# Side-chain replacements in a minibinder designed against a tail fiber assembly protein

The binding site on this tail fiber assembly protein from Enterobacteriaceae posed a problem of mixed chemistry. Aromatic rings and methionines lay among charged side chains and exposed backbone, so a binder had to cover nonpolar surface without burying polar groups that lacked partners. All structures and binding changes described here were computed, and none was observed experimentally.

Target sequence: MQNKYSPSMNTFFMAEFMRRYEQAGTLPDDAIEIPDEVFKEYTGEPPDGMMRVAGSDGLPAWAEIIYTQEPSAR

Starting design, an 87-residue minibinder: SEEERRLAVIAQAMQDYKNAAAVIIAAAKEKDPDKAAYEELEELIKALIEKLEREKKNKSPRAQRFIDSLIRELEEALEEVKRKKAQ

In silico complex, binder last:
């Protein structure tokens, strides 16, 4: 049984609850099967200063959070 | 604020578990004449609680508090399913 990831939603769907996602209509069409190791890494607490994003290859990736203190100029 | 920013990061990190909990809790509120459906829901709720307990070991104290809150919601849903199962 495989966990799935949706790049459009940046969301994982756990294998055990797949029927419930489908019944609720919350499983997007772009959800793809992913390895357990990817699931464990990207559903864990992000590295300091990072957030999960959808990578250009349609897989999860860590991206640096830009913490800006600049006023809204412009 | 810094506190709000940290909570937002934790909420994103936990969104997948929160989404799973939401579909299960919604199902627990529905009336279903099939007793086997409530047995399945009971098993699903227990499985999600077990996953969350396991994940909690690897998290910061702030994330642990978020996880505990989610477990409490699931425990309430579990009691509701048990009541419906017992009739």
């Amino acid at each position: 049984m495989q966990n799935k990831y949706s790049p459009s939603m940046n969301t994982f769907f756990m294998a055990e609850f797949m029927r419930r996602y489908e019944q609720a209509g919350t499983l997007p069409d772009d959800a793809i099967e992913i390895p357990d190791e990817v699931f464990k890494e990207y559903t864990g607490e992000p590295p300091d200063g990072m957030m999960r994003v959808a990578g250009s290859d349609g897989l999860p990736a860590w991206a640096e959070i830009i913490y800006t203190q600049e006023p809204s100029a412009r | 604020s810094e506190e709000e920013r940290r909570l937002a990061v934790i909420a994103q990190a936990m969104q997948d578990y929160k989404n799973a909990a939401a579909v299960i809790i919604a199902a627990a509120k529905e009336k279903d004449p099939d007793k086997a459906a409530y047995e399945e829901l009971e098993e699903l709720i227990k499985a999600l609680i077990e996953k969350l307990e396991r994940e909690k070991k690897n998290k910061s104290p702030r994330a642990q508090r978020f996880i505990d809150s989610l477990i409490r919601e699931l425990e309430e849903a579990l009691e509701e399913v048990k009541r419906k199962k017992a009739q």

The starting design met the target with its first helix, part of its second helix and a loop. Each mutant was built on, and compared with, the working design, meaning the best one up to that point. All replacements were in the binder.

## The two helices and the adjoining loop

With D16P+L44D, the binder was predicted to grip the target better. Binder D16 had touched target F12, hydrogen-bonded to its backbone and formed a salt bridge with target R52. Proline gave up the polar bonds and rested against target F12 and T43. On the second helix, D44 kept the leucine's contact with target F17 and formed a salt bridge with target R20, which lost its pairing with binder E40. Removing a charge from beside an aromatic ring and placing one beside an arginine could each have helped. Both replacements were carried forward.

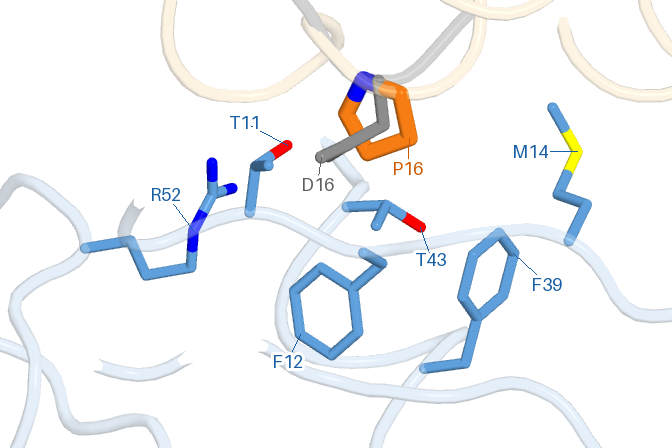
Binder D16P beside target T11, F12, M14, F39, T43 and R52, with the old side chain in gray, the new one in orange and target residues in blue. Throughout, dashed lines are the polar contacts of just the one model drawn; the text follows the consensus of the predictions, so the two can differ.

Q12M+V23Q gave what was likely a poorer binder than the working design. Methionine at binder position 12 still touched target M51 and kept its own backbone bond to target R52, but could not reproduce the glutamine side chain's hydrogen bond to the R52 backbone. Binder Q23 gained a hydrogen bond to target T26 while losing the valine's contact with target A24. The new bond apparently did not repay these losses.

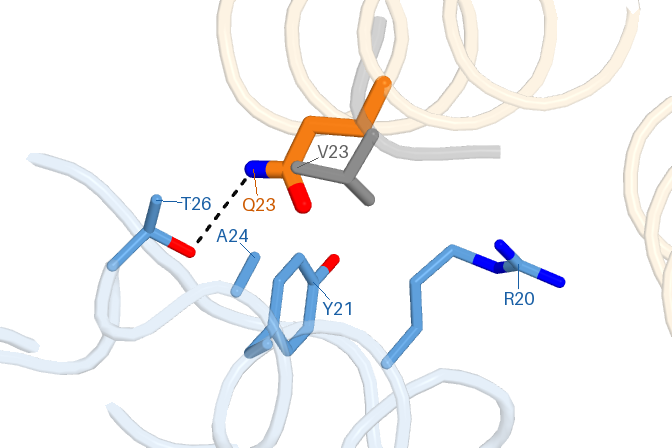
Binder V23Q beside target R20, Y21, A24 and T26.

In the V9A+K59R mutant, the modelled bond with the target was stronger. Binder A9 touched target P46 as valine had, and binder I10 and A13 came into contact with target P46 and T43, respectively. Lysine at loop position 59 had only grazed target G44 and E45, whereas arginine lay against G44 and hydrogen-bonded to the target T43 backbone. Its guanidinium group may have anchored the loop, although the pair was not separated. This mutant became the working design.

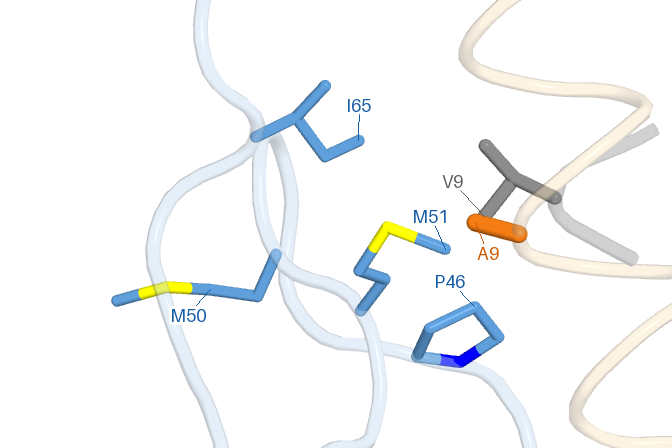
Binder V9A beside target P46, M50, M51 and I65.

## Contacts around target Y67, R20 and T11

Under R5M+L41A, predicted affinity held steady. Methionine at binder position 5 lay against target I65 and Y67 just as arginine had, suggesting that this contact did not need a charge. Binder A41 withdrew almost entirely from target R20, but binder A27 and E40 met that arginine instead and may have compensated. Neither replacement was kept.

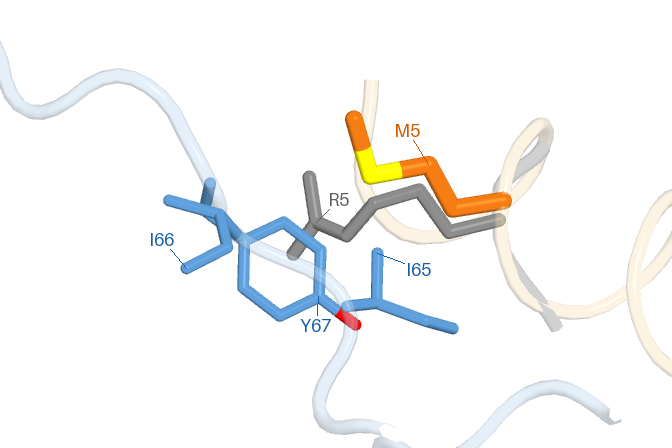
Binder R5M beside target I65, I66 and Y67.

Once R5A+Q15R was made, the computed interaction was essentially preserved. Binder A5 still reached target Y67 but no longer I65. At binder position 15, glutamine had only brushed target T11 and R52, and arginine only brushed T11. Both positions seemed to contribute little, and the working design stood.

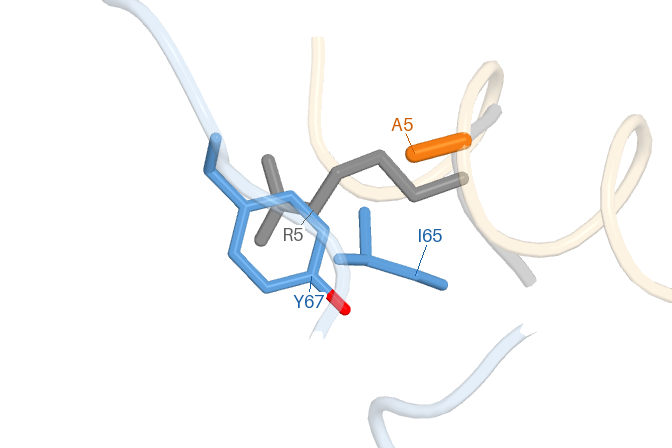
Binder R5A beside target I65 and Y67.

With Q15R+D32G, the binder was expected to hold the target about as well as before. Binder R15 again made only glancing contact, here with target T11 and R52, and loop position 32 had no lasting target contact as either aspartate or glycine. The pair was not adopted.

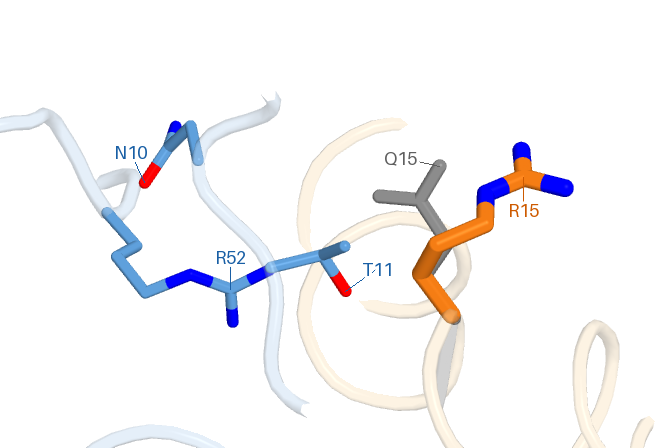
Binder Q15R beside target N10, T11 and R52.

## The central turns of the first helix

Q12W+A20M produced a probable weaker binder. Tryptophan at binder position 12 touched target N10 and M51 but, like methionine earlier, lost the side-chain hydrogen bond to the target R52 backbone. Binder M20 added target M14 and R20 to the alanine's partners, F17 and Y21. Meanwhile, binder V23 lost target Y21 and binder I24 lost target R20, so the added bulk may have displaced its neighbors. The mutant was set aside.

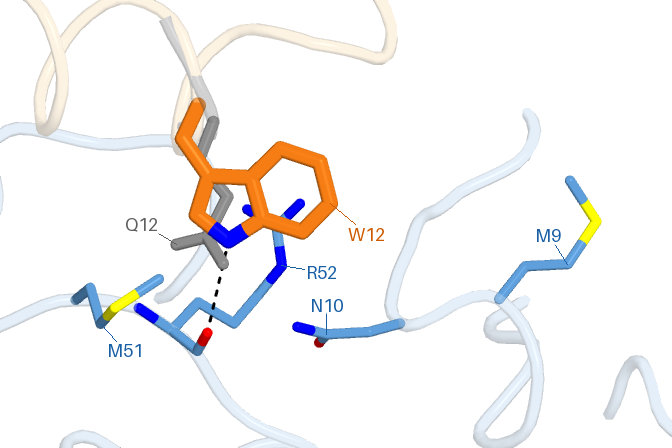
Binder Q12W beside target M9, N10, M51 and R52.

In the P16E+K51F mutant, predicted binding was far weaker. The glutamate at binder position 16 reached target F12, M14, F39 and T43, but found no salt bridge in these largely nonpolar surroundings, where shedding its water would probably be costly. Binder F51 kept the lysine's contact with target M14 and lost its salt bridge to target E16. New hydrogen bonds from binder N19 to target T11 and the F12 backbone did not rescue the mutant, which was dropped.

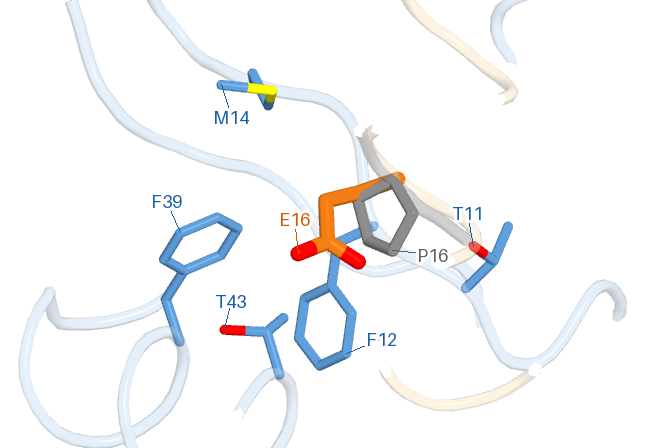
Binder P16E beside target T11, F12, M14, F39 and T43.

Under A13K+L48V, computed affinity fell sharply. Binder A13 had sat against target T43, which the lysine scarcely touched. Binder V48 still met target F17, although binder A47 no longer did, and binder I10 and Q12 lost target P46 and M51, respectively. A long, charged side chain at a close approach may have unseated the helix, but the shorter residue at position 48 could also have contributed. Neither was retained.

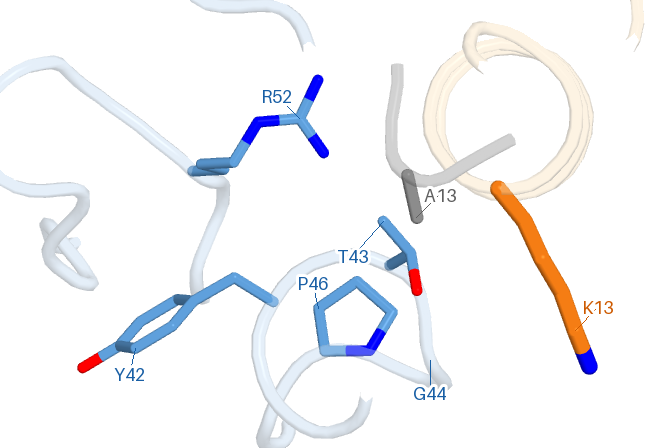
Binder A13K beside target Y42, T43, G44, P46 and R52.

## The target P46 loop and neighboring surfaces

Once A9P+E40L was introduced, the modelled interaction remained on par with the working design. Binder P9 kept target P46 and added M51, while binder I10 lost P46. Position 40 on the second helix stayed marginal, with leucine only skimming target R19 and R20. One nonpolar contact seemed to have replaced another, and the working design was unchanged.

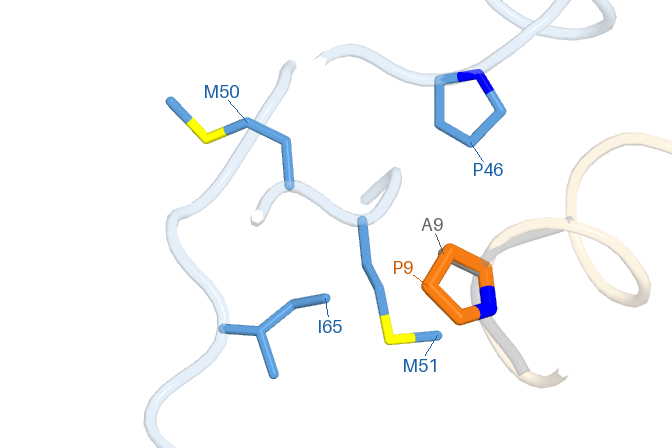
Binder A9P beside target P46, M50, M51 and I65.

With A9V+I24V, the predicted grip was about the same. The restored binder V9 touched target P46 and M51, again as binder I10 lost P46. Binder V24 kept target F17 but fell short of R20. Tolerance of valine at position 9 hinted that K59R had supplied the earlier gain, though the accompanying I24V left this uncertain. The pair was not kept.

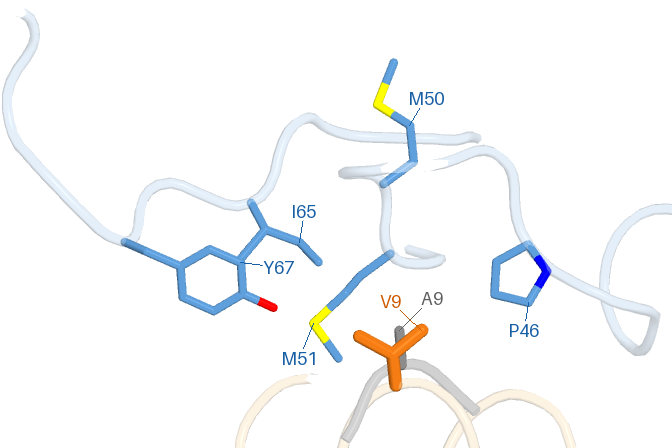
Binder A9V beside target P46, M50, M51, I65 and Y67.

R5A+P16V gave a binder that was likely level with the working design. Binder A5 this time touched both target I65 and Y67, and binder R6 formed a salt bridge with target E45. Binder V16 kept target F12 and T43 and added M14 and F39, much as glutamate had but without a charge. This suggested that the pocket suited a small nonpolar residue and did not specifically need proline. The working design was retained.

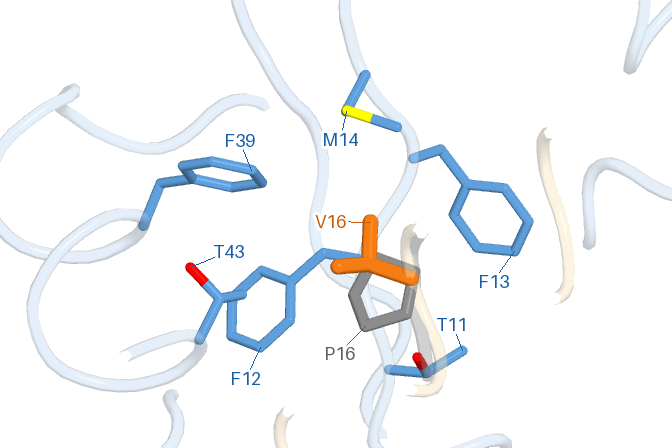
Binder P16V beside target T11, F12, F13, M14, F39 and T43.

## The face formed by target M14 and F17

In the P16K+K51E mutant, the computed bond with the target was weaker. Binder K16 lost target F12, lay against M14, F39 and T43, and hydrogen-bonded to T43, again bringing a charge into the pocket. Binder E51 made no persistent contact, plausibly because target E16, the lysine's former partner, repelled it. Either effect could explain the decline, and the mutant was discarded.

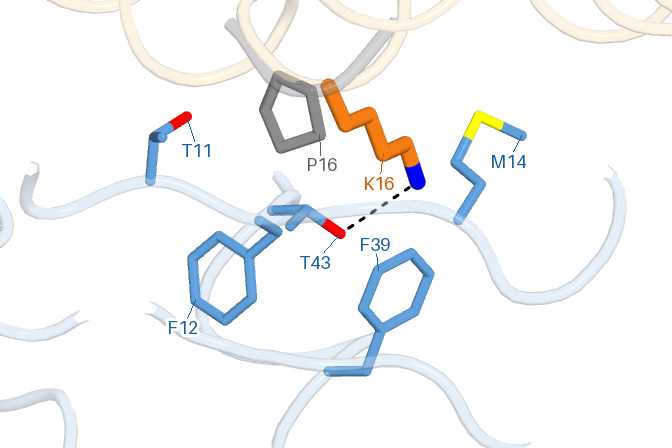
Binder P16K beside target T11, F12, M14, F39 and T43.

Under A13D+Y17S, expected affinity dropped steeply. Binder D13 left target T43 and pressed against target E45, bringing like charges together. Binder Y17 had covered target M14 and F39, whereas serine only grazed M14. Binder A9 and I10 both lost target P46. Repulsion and the loss of aromatic surface probably both counted, and neither replacement was carried forward.

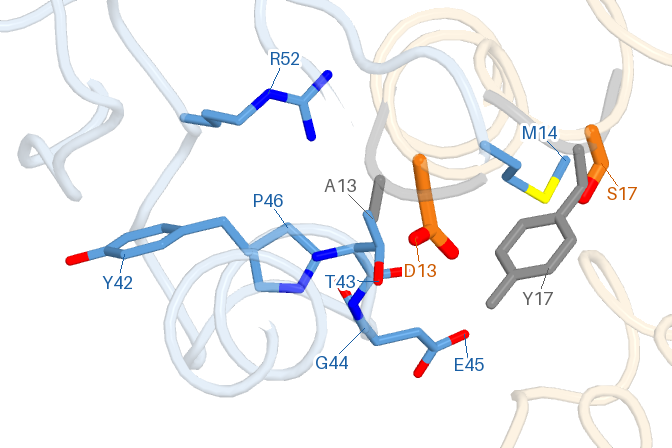
Binder A13D and Y17S beside target M14, Y42, T43, G44, E45, P46 and R52.

Once A47V+K51L was made, the predicted interaction was largely maintained. Binder L51 lost the salt bridge to target E16 and the contact with M14, but it and binder V47 both lay against target E16 and F17. The salt bridge thus appeared dispensable, at least with this added nonpolar contact, which pointed toward position 16 in the declines with P16E+K51F and P16K+K51E. The working design stood.

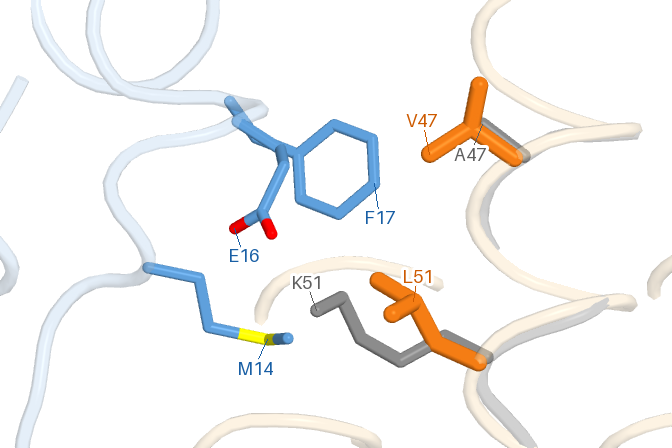
Binder K51L and A47V beside target M14, E16 and F17.

With A20H+L41Y, the binder was predicted to hold the target far worse. Binder H20 added target M14 to F17 and Y21, but binder V23 lost target R20 and Y21, echoing the displacement that accompanied A20M. Binder Y41 made no stable contact where leucine had met target R20. Since L41A had been tolerated, crowding at position 20 was the more plausible cause, although an effect of the tyrosine was not excluded. The mutant was not adopted.

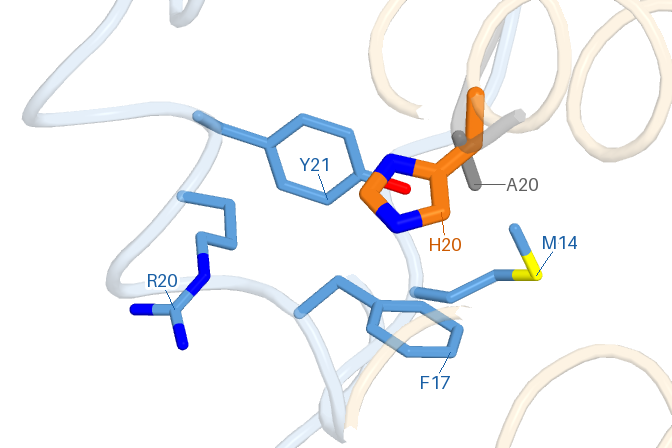
Binder A20H beside target M14, F17, R20 and Y21.

## Requirements of the site

The best design carried V9A+D16P+L44D+K59R and was predicted to bind far better than the starting design, with a confidently modelled interface.

Final sequence: SEEERRLAAIAQAMQPYKNAAAVIIAAAKEKDPDKAAYEELEEDIKALIEKLEREKKNRSPRAQRFIDSLIRELEEALEEVKRKKAQ

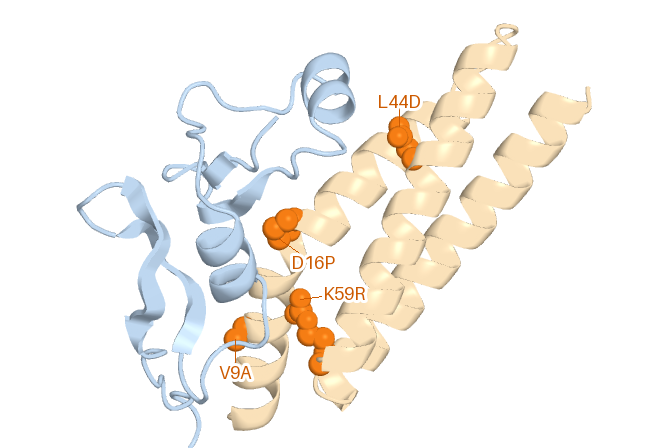
The final complex, with the target in pale blue, the binder in pale orange and side chains that differ from the starting design as orange spheres.

Because replacements came in pairs, preferences at single positions remained inferences. The predictions favored a first helix that lay close to the target, with alanine at binder positions 13 and 20, facing target T43 and target F17 and Y21, respectively. They favored a small nonpolar residue, proline or valine, at position 16 against target F12. The best design also covered target M14 and F39 with binder Y17, target Y21 with binder V23, and target F17 with binder I24, A47 and L48.

The favored polar groups had definite partners: binder Q12 with the target R52 backbone, binder D44 with target R20, and binder R59 and S60 with the target T43 backbone and E45, respectively. Binder K51 paired with target E16, though leucine served comparably alongside A47V. Binder positions 5, 9, 15, 32 and 40 tolerated the replacements tried.

The predictions disfavored mutants with charge at binder positions 13 or 16, bulk at position 20, loss of the glutamine at 12 or the aromatic ring at 17, or acidic residues facing target E16 or E45. A larger side chain that reached more of the target was not, by that fact alone, predicted to bind better.